Designing an antibody against a RelE/ParE family toxin

How does an antibody hold on to a helix on which charged side chains sit right beside aromatic rings? Covering a ring is usually favorable, but covering a charge strips away its water, a cost that a polar partner has to repay. That is the problem posed by our target, a type II toxin-antitoxin system RelE/ParE family toxin from Acidobacteriota.

The target sequence, possibly one domain of the protein: MHELPLTADDHSVHSRGADTELAEAREWYAHQREDLDLEFMQSIDDAFSRIVANPHQYPNVYRSLRRCVVHRFPFAIFYELAVDEVKVIAVFHSRRDPERWKSRG

The starting antibody Fv: VH: QVQLVQSGAEVKKPGASVKVSCKVSGYNFLFSSVHWVRQAPGKGLEWMGGFYSGFGEAIYAQKFQGRVTMTEDTSTDTAYMELSSLRSEDTAVYYCATPNNERISGFAFGPWGQGTLVTVSS VL: QSVVTQPPSVSAAPGQKVTISCSGSSSNIGRYSVSWYQQLPGTAPKLLIYDNNKRPSGIPDRFSGSKSGTSATLGITGLQTGDEADYYCGTYDRSLGIGVFGGGTKLTVL

Predicted structure:
């Protein structure tokens, strides 16, 4: 679990819930295997990059929420689009109850 | 504002089990972890483990592996820690705590519950 | 013994400054952020510092934290008699795969 924070892009903001979920997941993966937390964060950064590069590429899955699957890890990024920004609403484990992220939207 | 309220003090005999509850209010229990830290009389803090709601699983310190179970009841926002096969050395104050919600990395615990004294005596 | 060590006690007069050290290794402090806790007699610990040097809301700025190499330091200025407490550092240790606390430091304000 390294000290370097995720760097938000100029075109994205994260909810407090999403940042908390990232911190918890980083901590979880650090417990599982050496440097797995770094690999997880790289996959998260790659997913953020895909969203920023083409924010409309992923369809709405609930109201205004869109979902981007994180590669290699059982996570998804839930986000909404605003005029000039991507608002990350949740970062949530794919196999958990969908009501957990719908309450955010 | 987050508050953690724990169950009351317990007196147990060696070989018994104890289950301590920790009711959490004021934040979304479903997206965080609850950790358990104990403190024997006159001693320092000892991390026992934590339940990660996002994964539905706990991580235990190796010292307690096989004797401790940490669970949650999301319908009542209550976390539980059960320690079995109690010994006199398990006499301690048991705290629950949640991670600081602005931390970027590492273990940073606060708020904390008020503590639950568990006394193991014959 | 904890893999992270603190002096067992420190003391200073009211109004003075004190520092409390937290010494570890490349498997813990050298790699991960440090937190600090105050435990007043008979009470639960309270988070003073997270992410090496950040204060939660409500913690006065006379409490400060820093980290260099494999060591961390809690600084307390303008000491008050109410600061008399036990102080703990905490971090993650990669070799053990768990969170660890230092052994604690008793601060006496004389």
């Amino acid at each position: 679990m390294h000290e370097l924070p995720l760097t938000a892009d100029d075109h994205s903001v994260h909810s407090r819930g999403a940042d908390t979920e990232l911190a918890e997941a980083r901590e979880w993966y650090a417990h599982q295997r050496e440097d797995l937390d770094l690999e997880f964060m790289q996959s998260i950064d790659d997913a953020f990059s895909r969203i920023v590069a083409n924010p409309h590429q992923y369809p709405n899955v609930y109201r205004s929420l869109r979902r981007c699957v994180v590669h290699r890890f059982p996570f998804a990024i839930f986000y909404e689009l605003a005029v000039d920004e991507v608002k990350v609403i949740a970062v949530f484990h794919s196999r958990r109850d969908p009501e957990r992220w719908k309450s955010r939207g | 504002q987050v508050q953690l309220v724990q169950s009351g003090a317990e007196v147990k005999k060696p070989g018994a089990s104890v289950k301590v509850s920790c009711k959490v209010s004021g934040y979304n229990f479903l997206f965080s972890s609850v950790h358990w830290v104990r403190q024997a009389p006159g001693k320092g803090l000892e991390w026992m483990g934590g339940f990660y709601s996002g994964f539905g699983e706990a991580i235990y310190a190796q010292k307690f592996q096989g004797r401790v179970t940490m669970t949650e009841d999301t319908s009542t926002d209550t976390a539980y820690m059960e320690l079995s096969s109690l010994r006199s050395e398990d006499t301690a104050v048991y705290y629950c705590a949640t991670p600081n919600n602005e931390r970027i990395s590492g273990f940073a615990f606060g708020p904390w519950g008020q503590g639950t004294l568990v006394t193991v005596s014959s | 013994q904890s893999v992270v060590t603190q002096p067992p006690s420190v003391s200073a007069a009211p109004g003075q400054k004190v520092t409390i050290s937290c010494s570890g290794s490349s498997s813990n402090i050298g790699r991960y952020s440090v937190s600090w806790y105050q435990q007043l007699p008979g009470t639960a610990p309270k988070l003073l510092i997270y992410d090496n040097n950040k204060r939660p809301s409500g913690i006065p700025d006379r409490f400060s934290g820093s980290k260099s190499g494999t060591s961390a330091t809690l600084g307390i200025t303008g000491l008050q008699t109410g600061d008399e407490a036990d102080y703990y550092c905490g971090t993650y240790d990669r070799s053990l795969g768990i969170g660890v606390f230092g052994g604690g430091t008793k601060l006496t304000v004389l």

Numbering runs sequentially along each chain, with no antibody numbering scheme. Nothing here is measured: structures and outcomes alike are computed predictions. Each round alters the current lead, the best design so far, which at first is the starting antibody.

1. What happens if we combine heavy-chain S33→Y, N101→H and F107→Y with light-chain R94→H? The modelled interface deteriorates, and we keep the starting design. There, heavy-chain S33 hydrogen-bonds to target E24, and light-chain R94 forms a salt bridge with target E34. A bulky tyrosine and a mostly neutral histidine could upset those pairings, but the variant cannot be placed reliably, so the cause is uncertain.

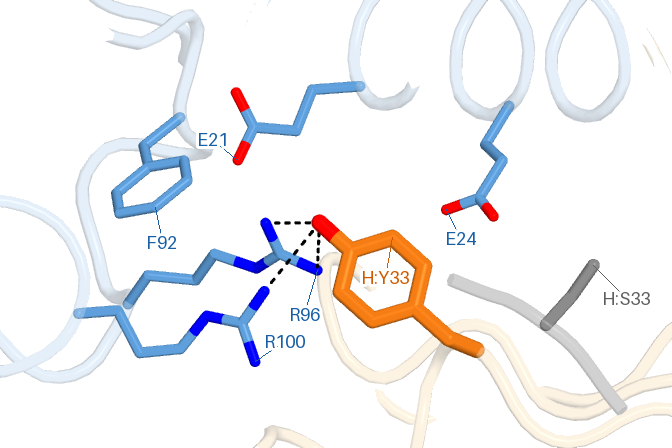
Heavy-chain S33→Y, with the old side chain in gray, the new one in orange, and target E21, E24, F92, R96 and R100 in blue. Each close-up shows one of several predicted models, with close polar atoms joined by dashes; the text goes by what most predictions agree on, which may be fewer bonds.

2. How about heavy-chain V34→I, N101→D and G106→D with light-chain G99→A? Again the modelled interface deteriorates, and the substitutions are dropped. None of the original residues does more than brush the target. Heavy-chain G106 lies near target E27, however, where an aspartate might be both crowded and repelled. Without a trustworthy structure for the variant, that remains a guess.

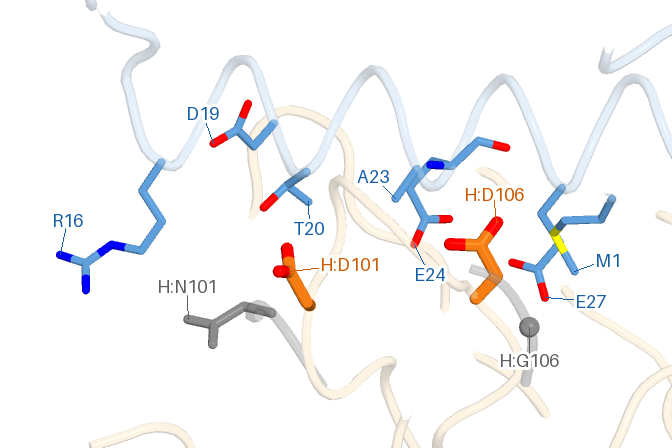
Heavy-chain G106→D and N101→D, overlaid on the earlier pose near target M1, R16, T20 and E27.

3. What does light-chain G97→L do alone? The modelled interface improves greatly, and this becomes the current lead. Glycine offers only a backbone hydrogen bond to target H31. Leucine keeps it and rests against target H31 and R33, probably filling space that glycine leaves empty. Elsewhere, heavy-chain Y52 moves its hydrogen bond from target E27 to H31, and light-chain Y32 moves its own from the target's M1 backbone to D37.

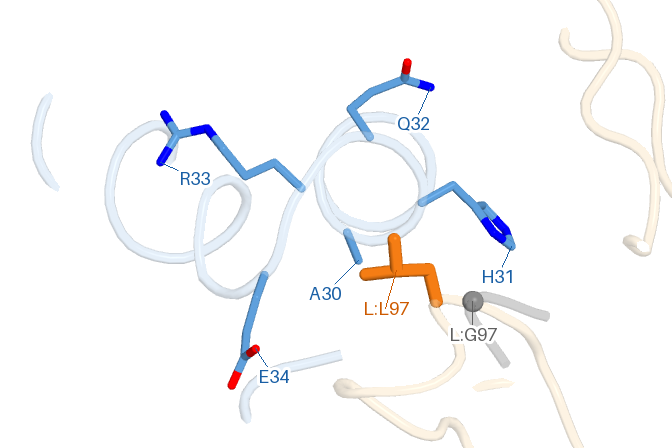
Light-chain G97→L beside target residues A30 through E34.

4. Where do heavy-chain L30→I, Y52→F and G54→N with light-chain G99→N take us? The modelled interface improves, and all four are carried forward. Heavy-chain F52 loses tyrosine's contact with target H31 but lies against E24 as well as E27 and W28. Light-chain N99 now supplies a hydrogen bond to target H31, while heavy-chain I30 and N54 gain backbone hydrogen bonds to target R100 and R96, respectively. Some light-chain contacts fade, and we cannot credit any one substitution.

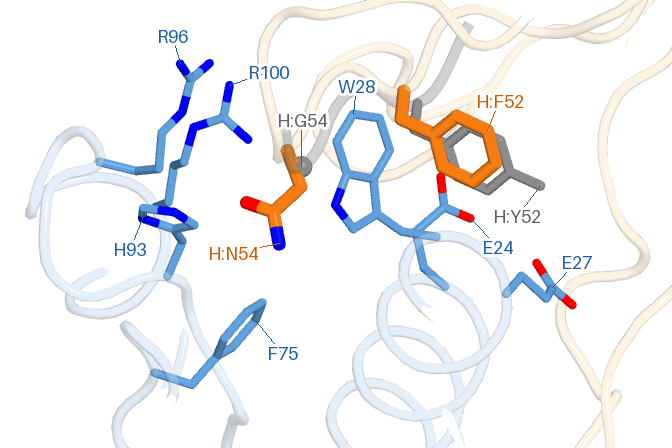
Heavy-chain Y52→F and G54→N among target E24, E27, W28, H93 and R96.

5. What would you expect from heavy-chain E102→Y with light-chain Y92→G? The pair improves the modelled interface and joins the current lead. Heavy-chain Y102 leans on target R16, which the glutamate only grazes; a ring can offer arginine a broad surface. Light-chain G92 gives up tyrosine's contacts with target A30 and H31. Meanwhile heavy-chain I30 settles against target R16 and T20, and heavy-chain S33 hydrogen-bonds to target E27. Either substitution, or both, could be responsible.

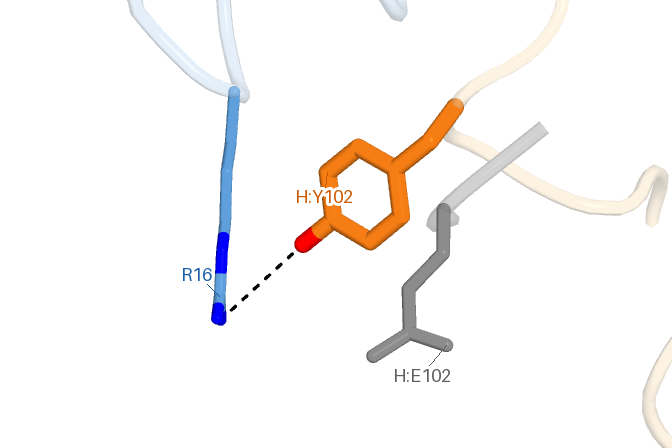
Heavy-chain E102→Y next to target R16.

6. Suppose we try heavy-chain I30→M, Y102→L and R103→G with light-chain N99→H? The modelled interface deteriorates sharply, so the current lead stands. Heavy-chain M30 abandons target R16, G17 and T20, and heavy-chain L102 scarcely reaches that arginine. Light-chain H99 gains a hydrogen bond to target E27 as heavy-chain S33 loses one. The lost packing plausibly outweighs the new contacts.

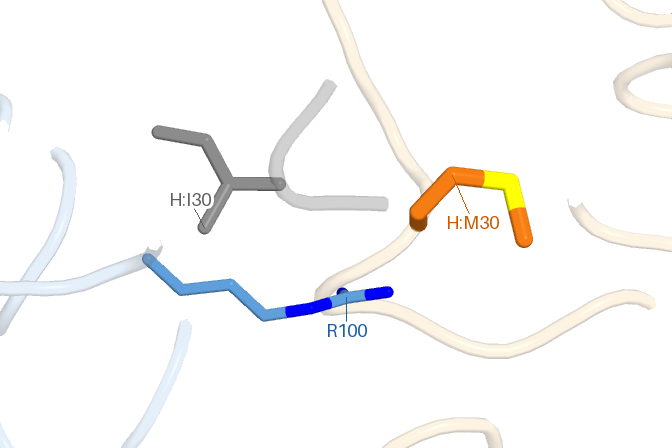
Heavy-chain I30→M near target R100, with the old binder overlaid on the new pose.

7. What if we restore a single hydroxyl with heavy-chain F52→Y? The modelled interface deteriorates, and phenylalanine stays. Tyrosine still covers target E24, E27 and W28, and even hydrogen-bonds to E27. But heavy-chain S33 loses its own bond to that glutamate, and heavy-chain N54 loses a hydrogen bond and packing with target E24. The hydroxyl seems to disturb a polar network worth more than the bond it adds.

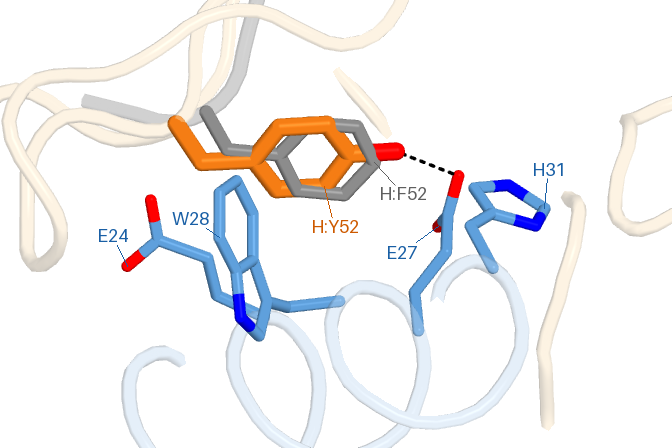
Heavy-chain F52→Y facing target E24, E27, W28 and H31.

8. How do heavy-chain S33→D and F52→I fare together? The modelled interface deteriorates severely, and neither is kept. In the current lead, the serine hydrogen-bonds to target E27 and the ring spans target E24, E27 and W28. Aspartate would bring like charges together, and isoleucine lacks the flat face. Both explanations are inferences, since no dependable binding arrangement emerges.

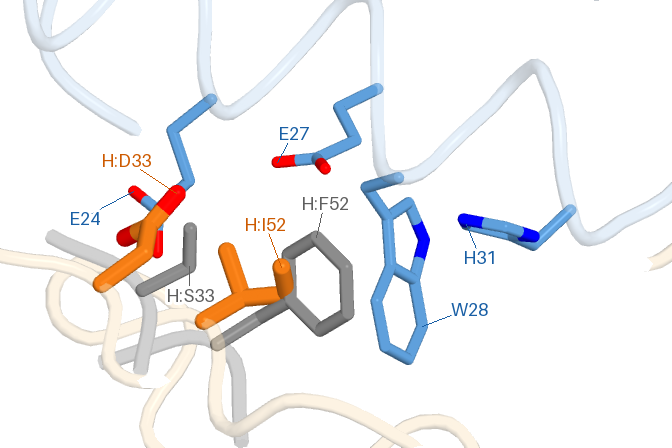
Heavy-chain F52→I and S33→D, superimposed on the earlier pose beside target E24, E27, W28 and H31.

9. What follows from reversing a charge with heavy-chain E57→K? The modelled interface is essentially unchanged, and we retain the current lead. Glutamate and lysine both lie against target W28, which suggests that the contact depends on the carbon stretch they share more than on the charge at the tip.

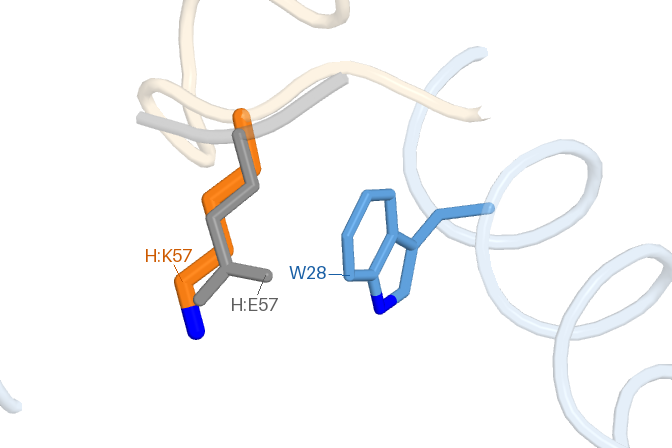
Heavy-chain E57→K alongside target W28.

10. And heavy-chain F55→W, Y102→E and S105→T with light-chain L97→W? The modelled interface deteriorates greatly, and the set is discarded. Heavy-chain F55 ordinarily nestles among target A25, W28, Y29, F75 and H93, and light-chain L97 fits against target H31 and R33. Tryptophan may be too large for either place, and the ring on target R16 is gone too. The variant's position is too uncertain to tell these causes apart.

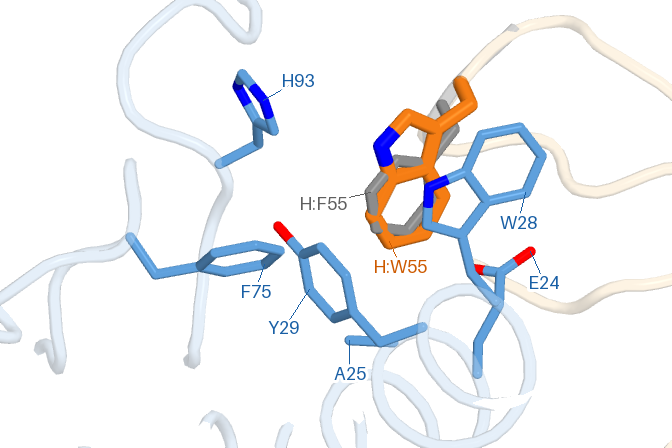
Heavy-chain F55→W amid target A25, W28, Y29, F75 and H93.

11. What comes of pairing heavy-chain I30→L with F55→K? The modelled interface deteriorates steeply, leaving the current lead in place. Leucine contacts target R100 instead of R16, G17 and T20. Lysine still touches target W28 and H93, hydrogen-bonding to the latter, but loses A25, Y29 and F75. A slender, charged chain is probably a poor match for this aromatic pocket, though the leucine may share the blame.

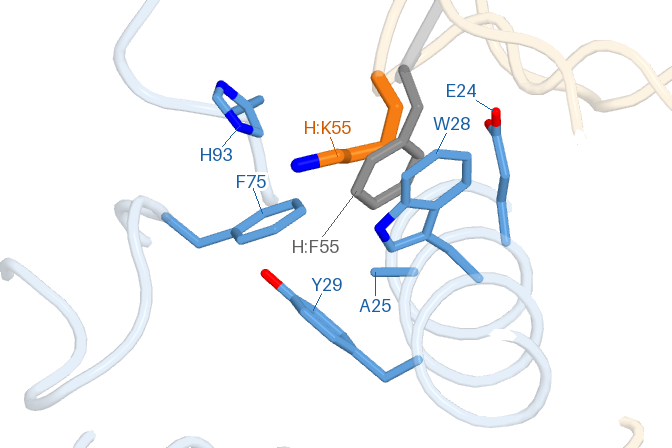
Heavy-chain F55→K with target A25, W28, Y29, F75 and H93.

12. How does the site respond to heavy-chain F52→K and light-chain Y32→H? Its modelled interface deteriorates badly, and we keep neither. The first removes the ring from target E24, E27 and W28, and the second removes the hydroxyl that bonds to target D37. The new contacts cannot be predicted with confidence, but offering the glutamates a positive charge appears not to cover those losses.

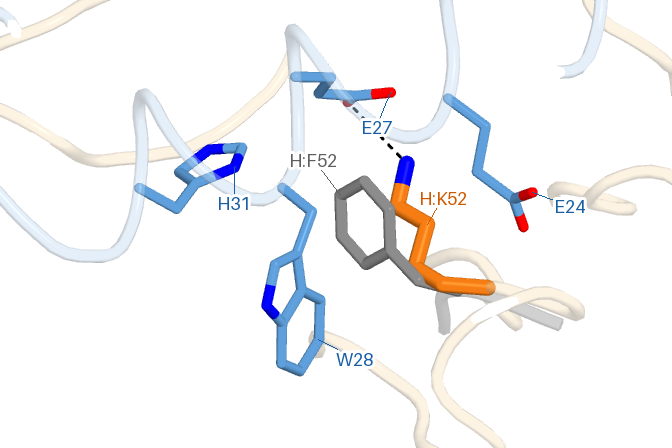
Heavy-chain F52→K near target E24, E27, W28 and H31.

13. What about heavy-chain F31→L, S32→L and I104→F with light-chain R31→K? Here the modelled interface deteriorates by a wide margin, and the current lead holds. Heavy-chain L31 gains packing with target E21. Heavy-chain F104 spreads over target D19, L22 and A23 but lacks isoleucine's backbone hydrogen bond to R26. Heavy-chain L32 slips away from target E24, light-chain K31 loses arginine's salt bridges to target D35 and D37, and the antibody shifts. The added nonpolar contact apparently cannot replace those polar anchors.

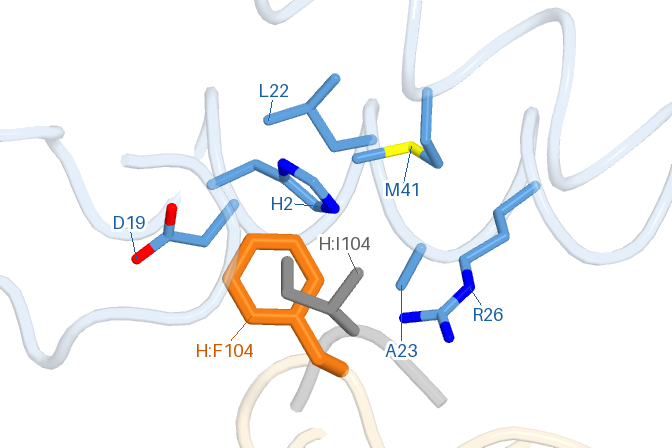
Heavy-chain I104→F among target D19, L22, A23 and R26.

14. What if heavy-chain E57→K comes with heavy-chain N101→E? The modelled interface stays about level, so the pair is not adopted. Lysine again maintains the contact with target W28. Glutamate gains a salt bridge to target R16 and a backbone hydrogen bond to T20, which asparagine only skims. Yet heavy-chain I30 loses its packing against those same two residues, so this looks like an even trade.

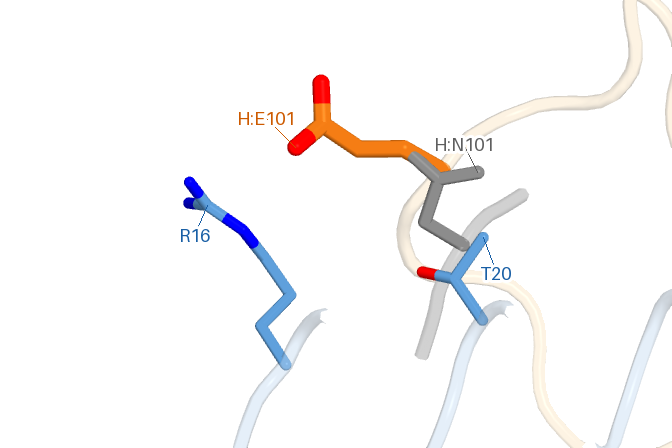
Heavy-chain N101→E beside target R16 and T20.

15. What do you predict for heavy-chain F52→H, S53→N, F55→Y and Y102→F? Together they make the modelled interface deteriorate sharply, and all are set aside. Heavy-chain H52 keeps the ring's contacts and adds a hydrogen bond to target E24, and heavy-chain F102 still meets target R16. However, heavy-chain N53 loses the backbone bond to target E24, heavy-chain Y55 retains only target W28 and H93, and the antibody moves. Poorer filling of the aromatic pocket is one possible cause.

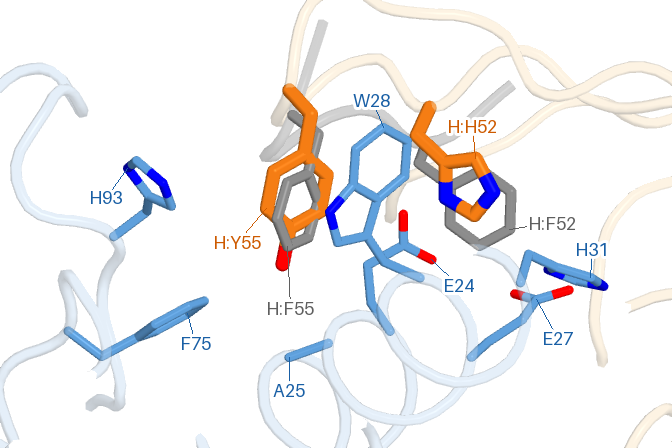
Heavy-chain F55→Y and F52→H with target E24, E27, W28, F75 and H93.

16. Where does heavy-chain E57→D with light-chain N99→L leave us? The modelled interface deteriorates greatly, and the current lead remains. Aspartate still touches target W28, and leucine forfeits only asparagine's faint contacts with target E27 and H31. Nevertheless the antibody shifts, and heavy-chain W47 comes off target H31. The contacts at the substituted positions do not explain so large an effect.

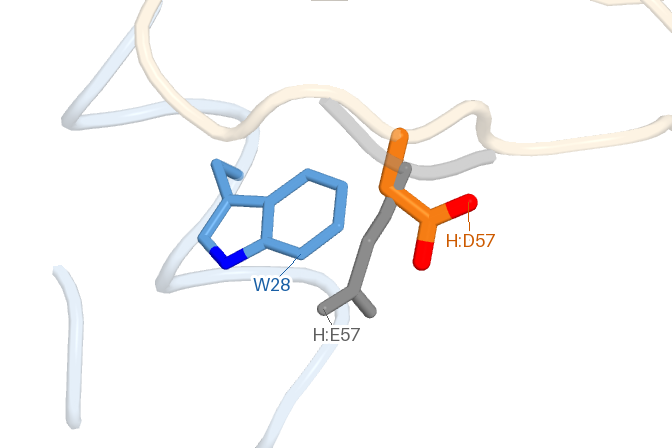
Heavy-chain E57→D against target W28.

The best design overall is the one from round 5. It carries heavy-chain L30→I, Y52→F, G54→N and E102→Y with light-chain Y92→G, G97→L and G99→N, and its interface is confidently modelled and greatly improved over the start.

Its sequence: VH: QVQLVQSGAEVKKPGASVKVSCKVSGYNFIFSSVHWVRQAPGKGLEWMGGFFSNFGEAIYAQKFQGRVTMTEDTSTDTAYMELSSLRSEDTAVYYCATPNNYRISGFAFGPWGQGTLVTVSS VL: QSVVTQPPSVSAAPGQKVTISCSGSSSNIGRYSVSWYQQLPGTAPKLLIYDNNKRPSGIPDRFSGSKSGTSATLGITGLQTGDEADYYCGTGDRSLLINVFGGGTKLTVL

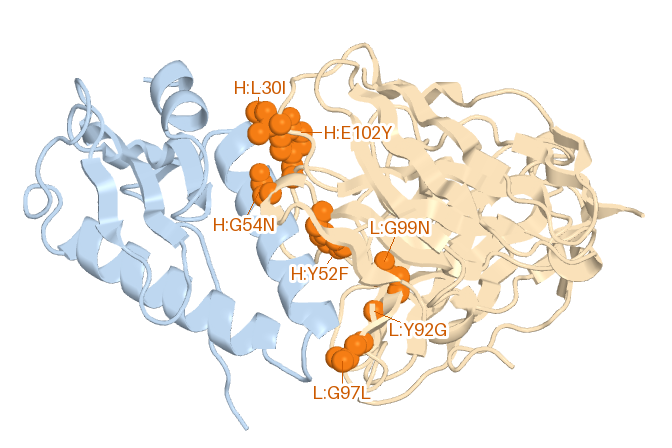
The whole final complex, with the target in pale blue, the binder in pale orange and the side chains that differ from the start as orange spheres.

So what does this target want? The predictions favor well-fitted nonpolar side chains along its helix. The clearest cases, each tested alone, are leucine over glycine at light-chain 97, against target H31 and R33, and phenylalanine over tyrosine at heavy-chain 52, across target E24, E27 and W28. Combined substitutions also point to heavy-chain F55 in the aromatic pocket, and to heavy-chain I30 and a ring at heavy-chain 102 around target R16. Heavy-chain 57 accepts either glutamate or lysine.

Around that packing, the predictions favor polar partners for the target's acids: neutral hydrogen bonders such as heavy-chain S33 and H35 for target E27, heavy-chain S53 and N54 for target E24, and light-chain R31, Y32 and R94 for the patch of target E34, D35 and D37. They argue against a hydroxyl on the ring at heavy-chain 52 and, more tentatively, against losing that ring, placing bulk or negative charge at heavy-chain 33, or putting a larger or more polar residue at heavy-chain 55. A new hydrogen bond or salt bridge should always be weighed against the contacts it displaces.